The starting design is a 68-residue helical minibinder modelled against a WH1 domain-containing protein from Digenea; the target sequence may be just one domain of that protein.

Target: MIVFFLLYSELPIFTCQAHVFTINPQTKKSWIPSSSKAVDVNFFYDSNKHCYRIISVEDSSGSKKVIINSTLTEKMTFKKTSQKFGQWADSKTGGVHGLGFSSEADLTMFINQFKQCVDSMKTQIQPEANSPSGIRVPVSFFVF

Starting design: QSLEEREKEAKKIIKEFKESGGKLSKPTFVPHLGFFMKNLLDDEKKRQLREYLENNQYLEAADFILKQ

Predicted starting complex, target first:
């Protein structure tokens, strides 16, 4: 009964299945499997930090391994590199996450969710902004 | 923007999601559910909301919030 399970404290948005990879840090041109099989890849909304997260945990032999813990930013993009594969860079983790999908439709849904999360961060209104005369201020104005 | 104004804004967006039959994107409307989760719901209501979302019952989640 440990409260460190972030997945259960956050609001789920979207889940899909994918094989997860990370870029080889030495070559920066080849992929290393992060998961042993297709796993859940989840979008969550962090209601405390007002941001979106992509999280994946692989459960093997009763042991849980965090495969992805990526906080999305406004400047991130997801790159489709083949019909069933795409990637994004996360400078805070220093890596590149790659996802292999079982279908092109699944990849398309992931791309759409990723883009929608990024776009939604640009339209949120926060009351702490020194906004003159009722003009709406993009969420990025609250950068600390 | 007052808490009351933010609540009215959140309900407006959640109502739009419900009335469209779920056509408003989940990333657009879910932060407004997060507002209720953080600011307005007690622990039992938080658990119910999370259960709806974990079961992909997004229209039910919206209806639940609009009755609060």
């Amino acid at each position: 009964m440990i409260v460190f399970f972030l997945l259960y404290s956050e609001l789920p948005i979207f889940t899909c299945q994918a094989h997860v990879f990370t870029i080889n840090p030495q070559t920066k041109k080849s992929w290393i499997p992060s998961s042993s099989k297709a796993v859940d890849v989840n979008f969550f909304y962090d209601s405390n930090k007002h941001c979106y997260r992509i999280i994946s945990v692989e459960d093997s032999s009763g042991s849980k391994k965090v495969i992805i813990n990526s906080t999305l930013t406004e400047k991130m993009t997801f790159k489709k590199t083949s019909q069933k594969f795409g990637q994004w860079a996360d400078s805070k983790t220093g890596g590149v996450h790659g996802l292999g999908f079982s279908s092109e439709a699944d990849l398309t849904m992931f791309i759409n969710q990723f883009k929608q999360c990024v776009d939604s961060m640009k339209t949120q209104i926060q009351p702490e902004a020194n906004s003159p005369s009722g003009i709406r201020v993009p969420v990025s104005f609250f950068v600390f | 923007q007052s808490l009351e104004e933010r609540e009215k804004e959140a309900k407006k967006i959640i109502k739009e999601f419900k009335e469209s039959g779920g056509k408003l994107s989940k990333p657009t409307f879910v932060p407004h559910l997060g507002f209720f989760m953080k600011n307005l719901l007690d622990d039992e209501k938080k658990r119910q909301l999370r259960e709806y979302l974990e079961n992909n019952q997004y229209l039910e989640a919206a209806d639940f919030i609009l009755k609060q």

The binder meets the target mainly through its second and third helices. In helix 2, P27 nestles among target I13, Y52, Q116 and C117, and its backbone hydrogen-bonds to Y52. Binder S25, in the preceding loop, rests against target Q116, while V30, P31 and M37 touch target I13, Y45 and L11, respectively. From helix 3, L53 also meets target L11, and R50 hydrogen-bonds to the backbone of target Y8.

All structures and outcomes here are predictions from a model, with no experimental testing behind them. Every substitution is made in the binder, and each candidate is compared with the working design, the best one up to that point.

## Candidate 1

What do K26→M and P27→V do at the start of helix 2?

Result: The candidate is a poorer predicted binder. M26 lies against target I13, which lysine only grazed. V27 keeps the backbone hydrogen bond to target Y52 and trades contact with I13 for S120. The pose shifts, and binder S25 now hydrogen-bonds to target Q116. These contacts do not explain the loss, and the starting design stays.

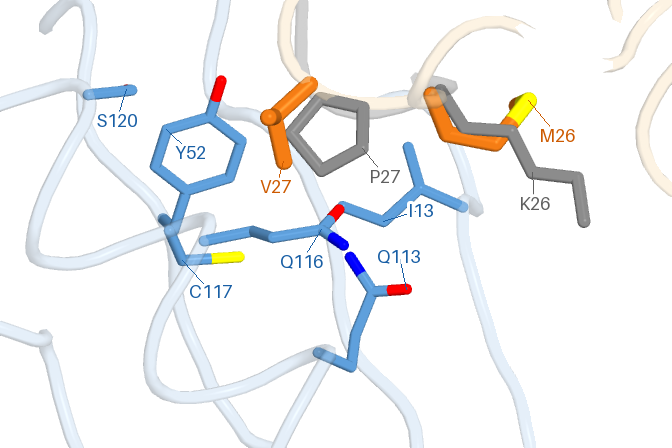
K26→M and P27→V near target I13, Y52, Q116 and C117, with old side chains gray, new ones orange and target residues blue. These views use one predicted model apiece and draw its polar contacts as dashes; a bond that most other predictions lack is treated as absent in the text.

## Candidate 2

How does Y58→R in helix 4 fare?

Result: Predicted binding is greatly reduced, and the model cannot place the binder reliably. Y58 only brushes target I13, but a flexible, charged side chain may suit that nonpolar neighbor less well than an aromatic ring.

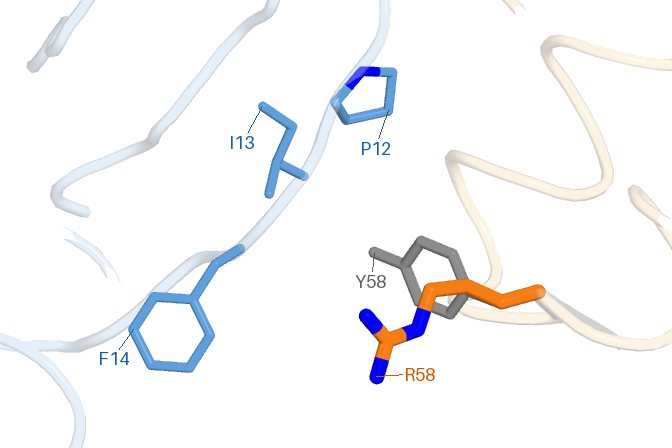
Y58→R, overlaid on the earlier pose, near target P12, I13 and F14.

## Candidate 3

What follows from pairing S25→R in the loop with Y58→Q?

Result: The predicted loss is large, with no dependable pose. Arginine may crowd target Q116, where the small serine rested, and glutamine removes the ring near target I13. Either substitution could be responsible.

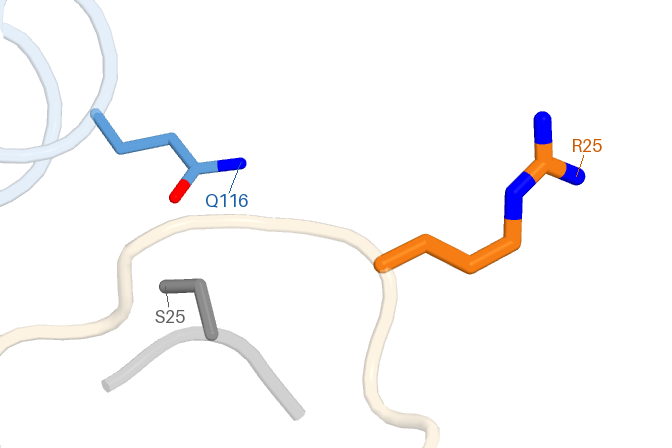
S25→R, overlaid on the earlier pose, beside target Q116.

## Candidate 4

What happens when K26→R accompanies P27→V?

Result: This is a far better predicted binder, and it becomes the working design. R26 both lies against target I13 and hydrogen-bonds to its backbone. V27 gives up proline's contact with I13 but retains target Y52, Q116 and C117. As the pose shifts, binder S25 hydrogen-bonds to target Q116 and binder Y58 to the backbone of target P12, although M37 loses target L11.

Candidate 1 differs only in having methionine at 26, so arginine makes the difference between them, probably by combining a long stem with a hydrogen-bonding tip. Valine's own contribution is not isolated.

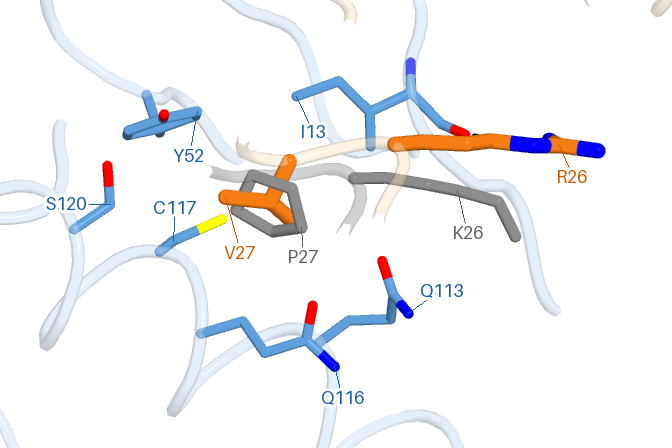
K26→R and P27→V near target I13, Y52, Q116 and C117.

## Candidate 5

How do R6→Y in helix 1 and V27→E affect the design?

Result: The candidate is a much poorer predicted binder, and its placement is uncertain. R6 had touched target F144, while V27 sat among target Y52, Q116 and C117. Burying a charge in valine's place is a plausible cause, though the two substitutions are not separated.

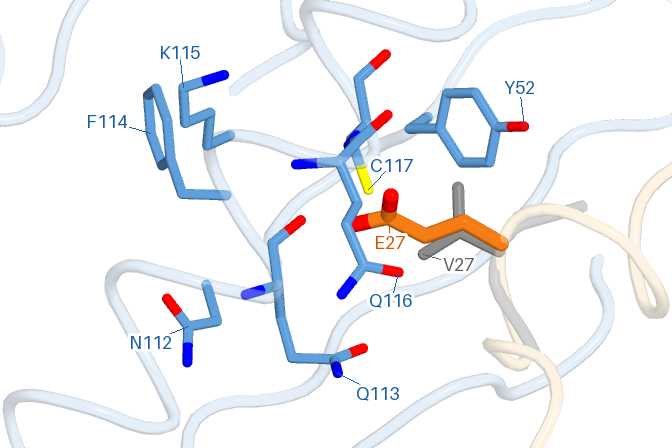
V27→E, overlaid on the earlier pose, near target Y52, Q113, Q116 and C117.

## Candidate 6

What does E54→F do in helix 3?

Result: It brings a predicted gain and joins R26 and V27 in the working design. Glutamate had no lasting contact with the target, whereas phenylalanine reaches target V3, L6, P12 and F44. A broad hydrophobic ring seems well suited to covering this nonpolar patch. The pose also shifts, bringing binder V30 against target Y45 and binder K46 against target Y8.

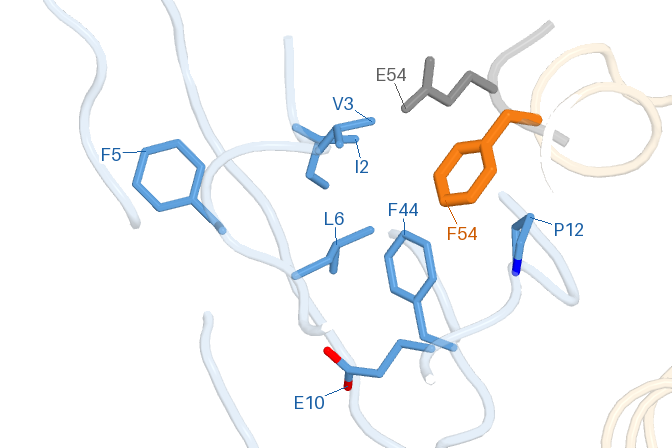
E54→F near target V3, L6, P12 and F44.

## Candidate 7

What is the effect of R26→H?

Result: Predicted binding falls sharply. Histidine still hydrogen-bonds to the backbone of target I13 but no longer lies against that residue, and binder Y58 loses its bond to the backbone of target P12. Together with the methionine variant, this suggests that position 26 needs both nonpolar contact and a hydrogen bond.

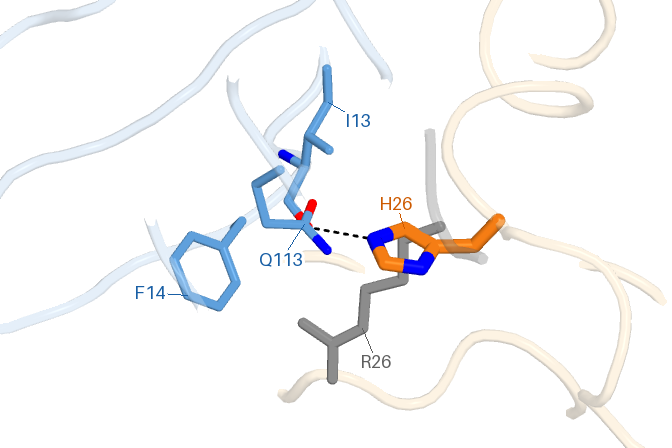
R26→H near target I13, F14 and Q113.

## Candidate 8

What comes of Q1→M at the binder's N-terminus together with R6→E?

Result: Predicted binding is essentially unchanged, so the working design stays. Position 1 has no persistent target contact in either form, and glutamate gives up only R6's glancing contact with target F142. Even a charge reversal appears tolerable this far from the main interface.

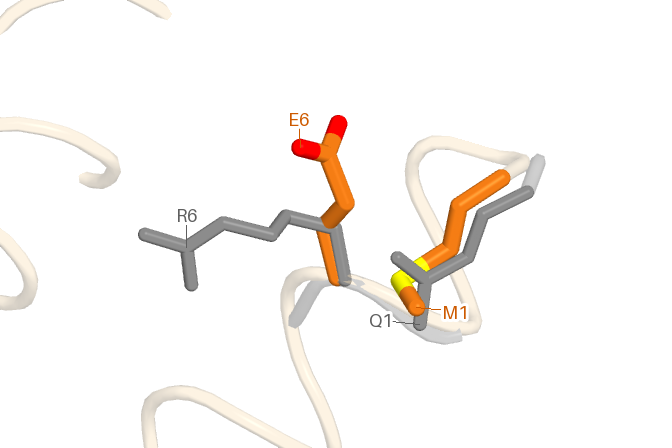
Q1→M and R6→E, with no target residue close enough to be drawn.

## Candidate 9

How does the design respond to E9→P in helix 1?

Result: There is a predicted loss. Neither residue makes steady contact with the target, yet binder V30 loses target Y45. Proline lacks the backbone NH that a helix uses for hydrogen bonding, so it may disturb the fold and affect the interface indirectly.

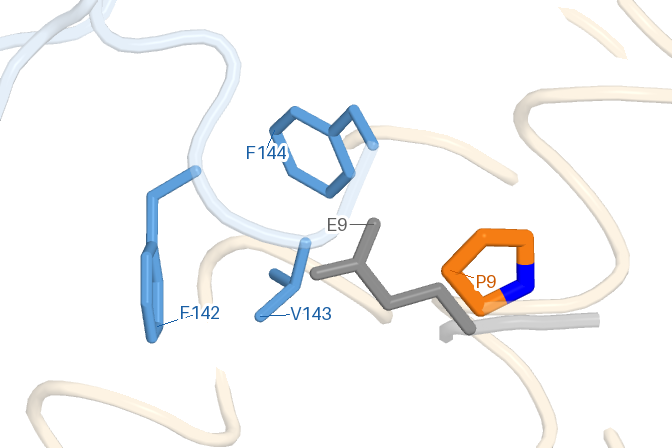
E9→P near target F142, V143 and F144.

## Candidate 10

What does V27→R do to predicted binding?

Result: It is greatly reduced, and no reliable pose emerges. The space that valine fills among target Y52, Q116 and C117 may be too tight and too sheltered for a long, charged side chain. With candidate 5, this hints that neither charge suits the site.

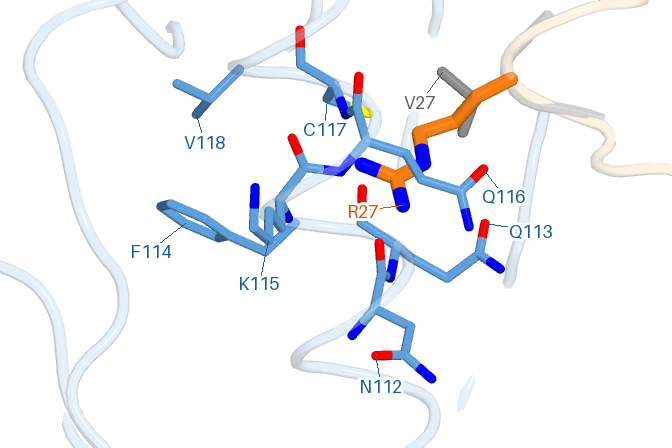
V27→R, overlaid on the earlier pose, near target Q113, Q116 and C117.

## Candidate 11

How does R50→K in helix 3 compare?

Result: Predicted binding stays about level, and R50 is retained. Lysine preserves the contact with target Y8 and the hydrogen bond to its backbone, but drops arginine's bond to the backbone of target E10. Binder M37 also moves from target Y8 to S9. Either long, basic residue seems adequate here.

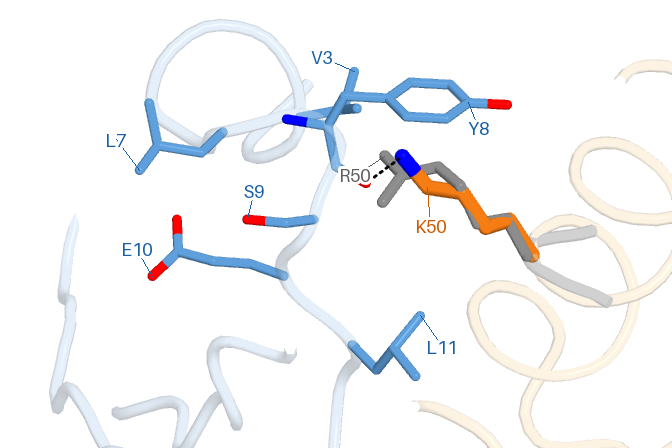
R50→K near target Y8, S9, E10 and L11.

## Candidate 12

What changes with Y58→I?

Result: The candidate is a poorer predicted binder. Y58 now hydrogen-bonds to the backbone of target P12 and I13 in the working design, whereas isoleucine makes no sustained contact. Binder R26 and V27 also lose their bonds to target I13 and Y52. New contacts from binder M37 to target S47 and binder R47 to target Y8 apparently do not compensate. Since arginine also fared badly, tyrosine's rigid ring and hydroxyl may matter together.

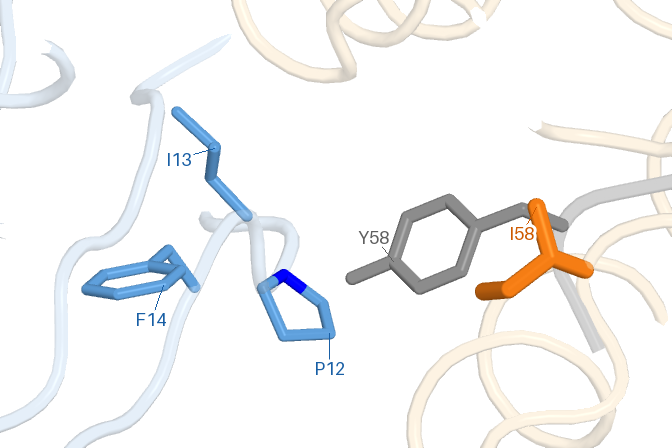
Y58→I near target P12, I13 and F14.

## Candidate 13

What is the outcome of Q1→L?

Result: There is no appreciable predicted gain or loss, and the substitution is not kept. Like glutamine and methionine, leucine finds no regular partner on the target, so its hydrophobic surface probably has nothing to cover.

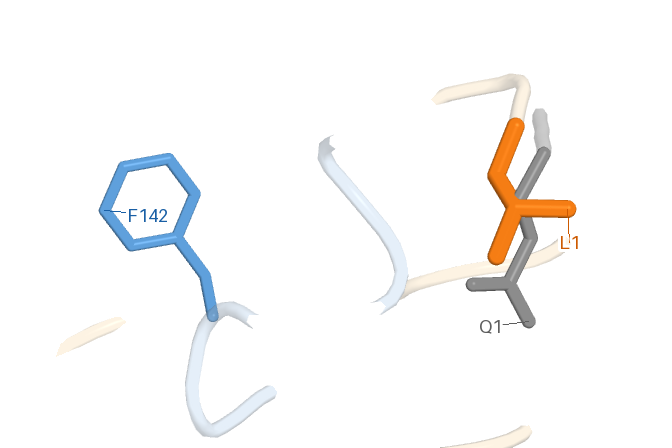
Q1→L near target F142.

## Candidate 14

How do P31→K and L33→Y in helix 2 fare together?

Result: They bring a large predicted loss and leave the pose in doubt. P31 had rested against target Y45, while L33 only skimmed target L11. Lysine replaces a compact ring with a flexible, charged chain and may also alter the local backbone shape, but the bulkier tyrosine could contribute too.

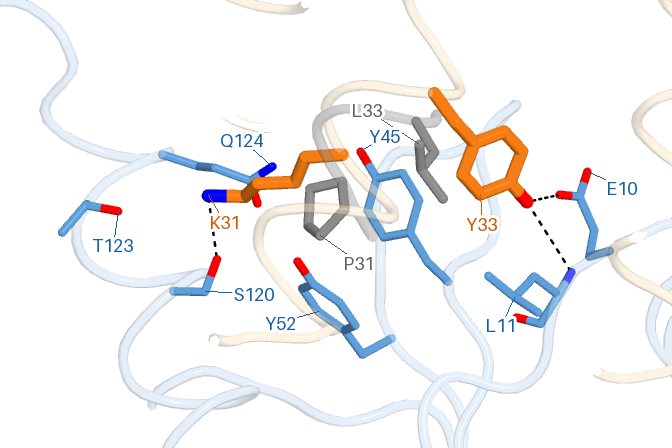
P31→K and L33→Y near target L11, Y45 and Y52.

## Candidate 15

And if P31→K is paired with L33→E?

Result: Predicted binding is again far weaker than the working design's, with no trustworthy placement. The shared removal of proline beside target Y45 makes P31→K the natural suspect. However, both candidates also replace the leucine near target L11, so the cause remains open.

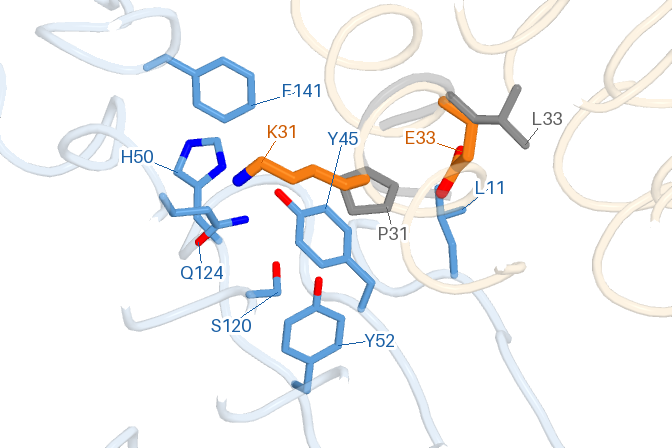
P31→K and L33→E, overlaid on the earlier pose, near target L11, Y45 and Y52.

## Candidate 16

What does L53→Y do in helix 3?

Result: It makes a much poorer predicted binder. Tyrosine keeps leucine's contacts with target L11 and P12 and adds a hydrogen bond to the P12 backbone. But the pose shifts: binder F54 loses target L6 and F44, and binder K46 loses target Y8. The larger ring seems to displace its neighbors at a cost the new bond cannot repay.

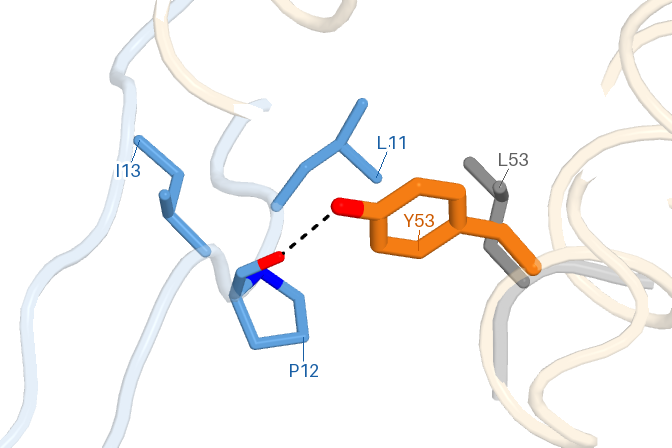
L53→Y near target L11, P12 and I13.

## Candidate 17

How does M37→S in helix 2 turn out?

Result: Predicted binding is reduced. In the working design, methionine lies against target Y8 and L11, and serine is probably too short and polar to cover them. The pose shifts and the backbone of binder R47 gains a hydrogen bond to target Y8, evidently without making up the difference.

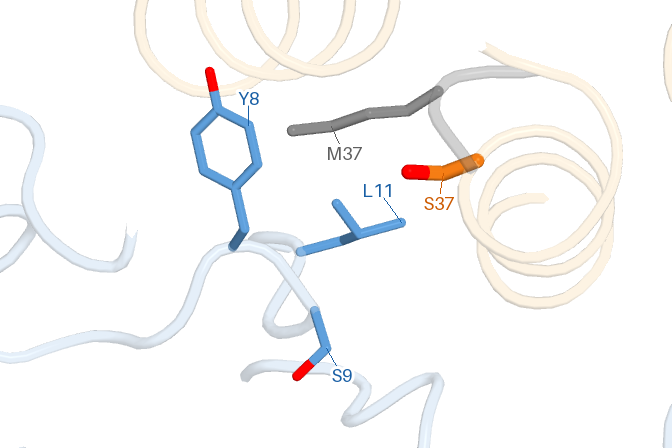
M37→S near target Y8, S9 and L11.

## Candidate 18

What happens with S25→F?

Result: A large predicted loss follows, and the model settles on no convincing pose. Phenylalanine cannot make serine's side-chain hydrogen bond to target Q116 and needs far more room. Crowding would also fit the result with arginine in candidate 3, although that candidate carries another substitution.

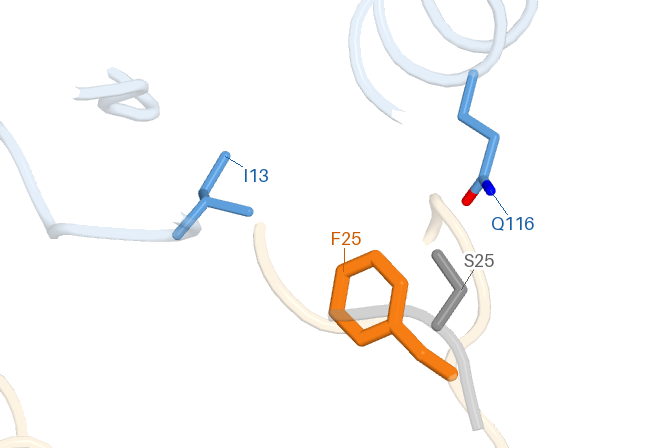
S25→F, overlaid on the earlier pose, near target I13 and Q116.

## Candidate 19

What effect does F54→I have?

Result: It gives a predicted loss. Isoleucine retains target V3 but misses L6, P12 and F44, while binder V30 loses target Y45 and binder M37 loses target Y8. Hydrophobicity alone seems insufficient here: phenylalanine spans a patch that neither isoleucine nor glutamate covers.

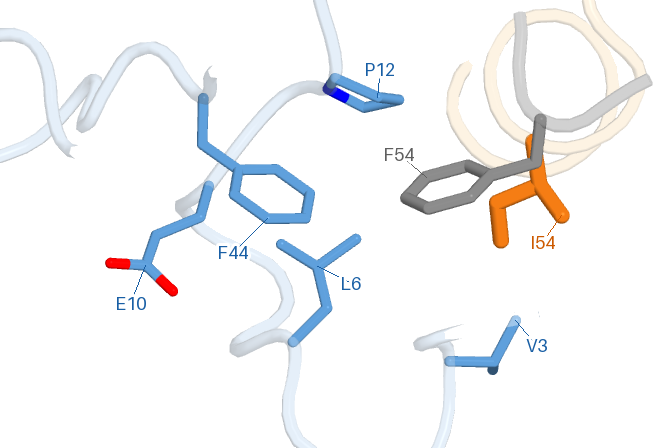
F54→I near target V3, L6, P12 and F44.

## The final design

The best design overall is candidate 6, which carries K26→R, P27→V and E54→F. It is a far better predicted binder than the starting design, and its interface is modelled with confidence.

Final design: QSLEEREKEAKKIIKEFKESGGKLSRVTFVPHLGFFMKNLLDDEKKRQLREYLFNNQYLEAADFILKQ

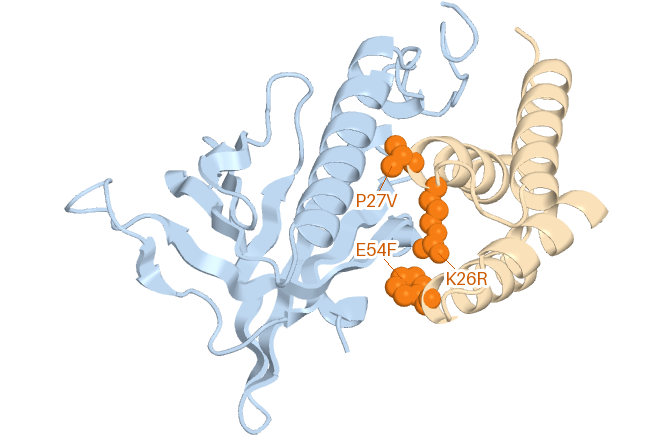
The whole final complex, with the target pale blue, the binder pale orange and side chains that differ from the start as orange spheres.

## What this target wants

The predictions favor a binder that covers the target's nonpolar surface while hydrogen-bonding to its backbone between Y8 and I13. Arginine at binder position 26 does both at target I13. Tyrosine at 58 bonds to the backbone of target P12 and I13, and arginine or lysine at 50 to that of target Y8.

For nonpolar contact, they favor a broad ring at 54, with phenylalanine spanning target V3, L6, P12 and F44, leucine at 53 against target L11 and P12, and methionine at 37 against target Y8 and L11. Position 27 suits a compact, uncharged residue such as valine, and position 25 a small serine bonding to target Q116. Binder V30 and P31 against target Y45, and K46 against target Y8, complete the interface, though none is tested alone.

The predictions argue against charge at 27, bulk at 25 or 53, shorter side chains at 26, 37 or 54, replacing Y58 or the P31 and L33 pair, and proline within helix 1. Binder positions 1 and 6 appear to offer little to gain.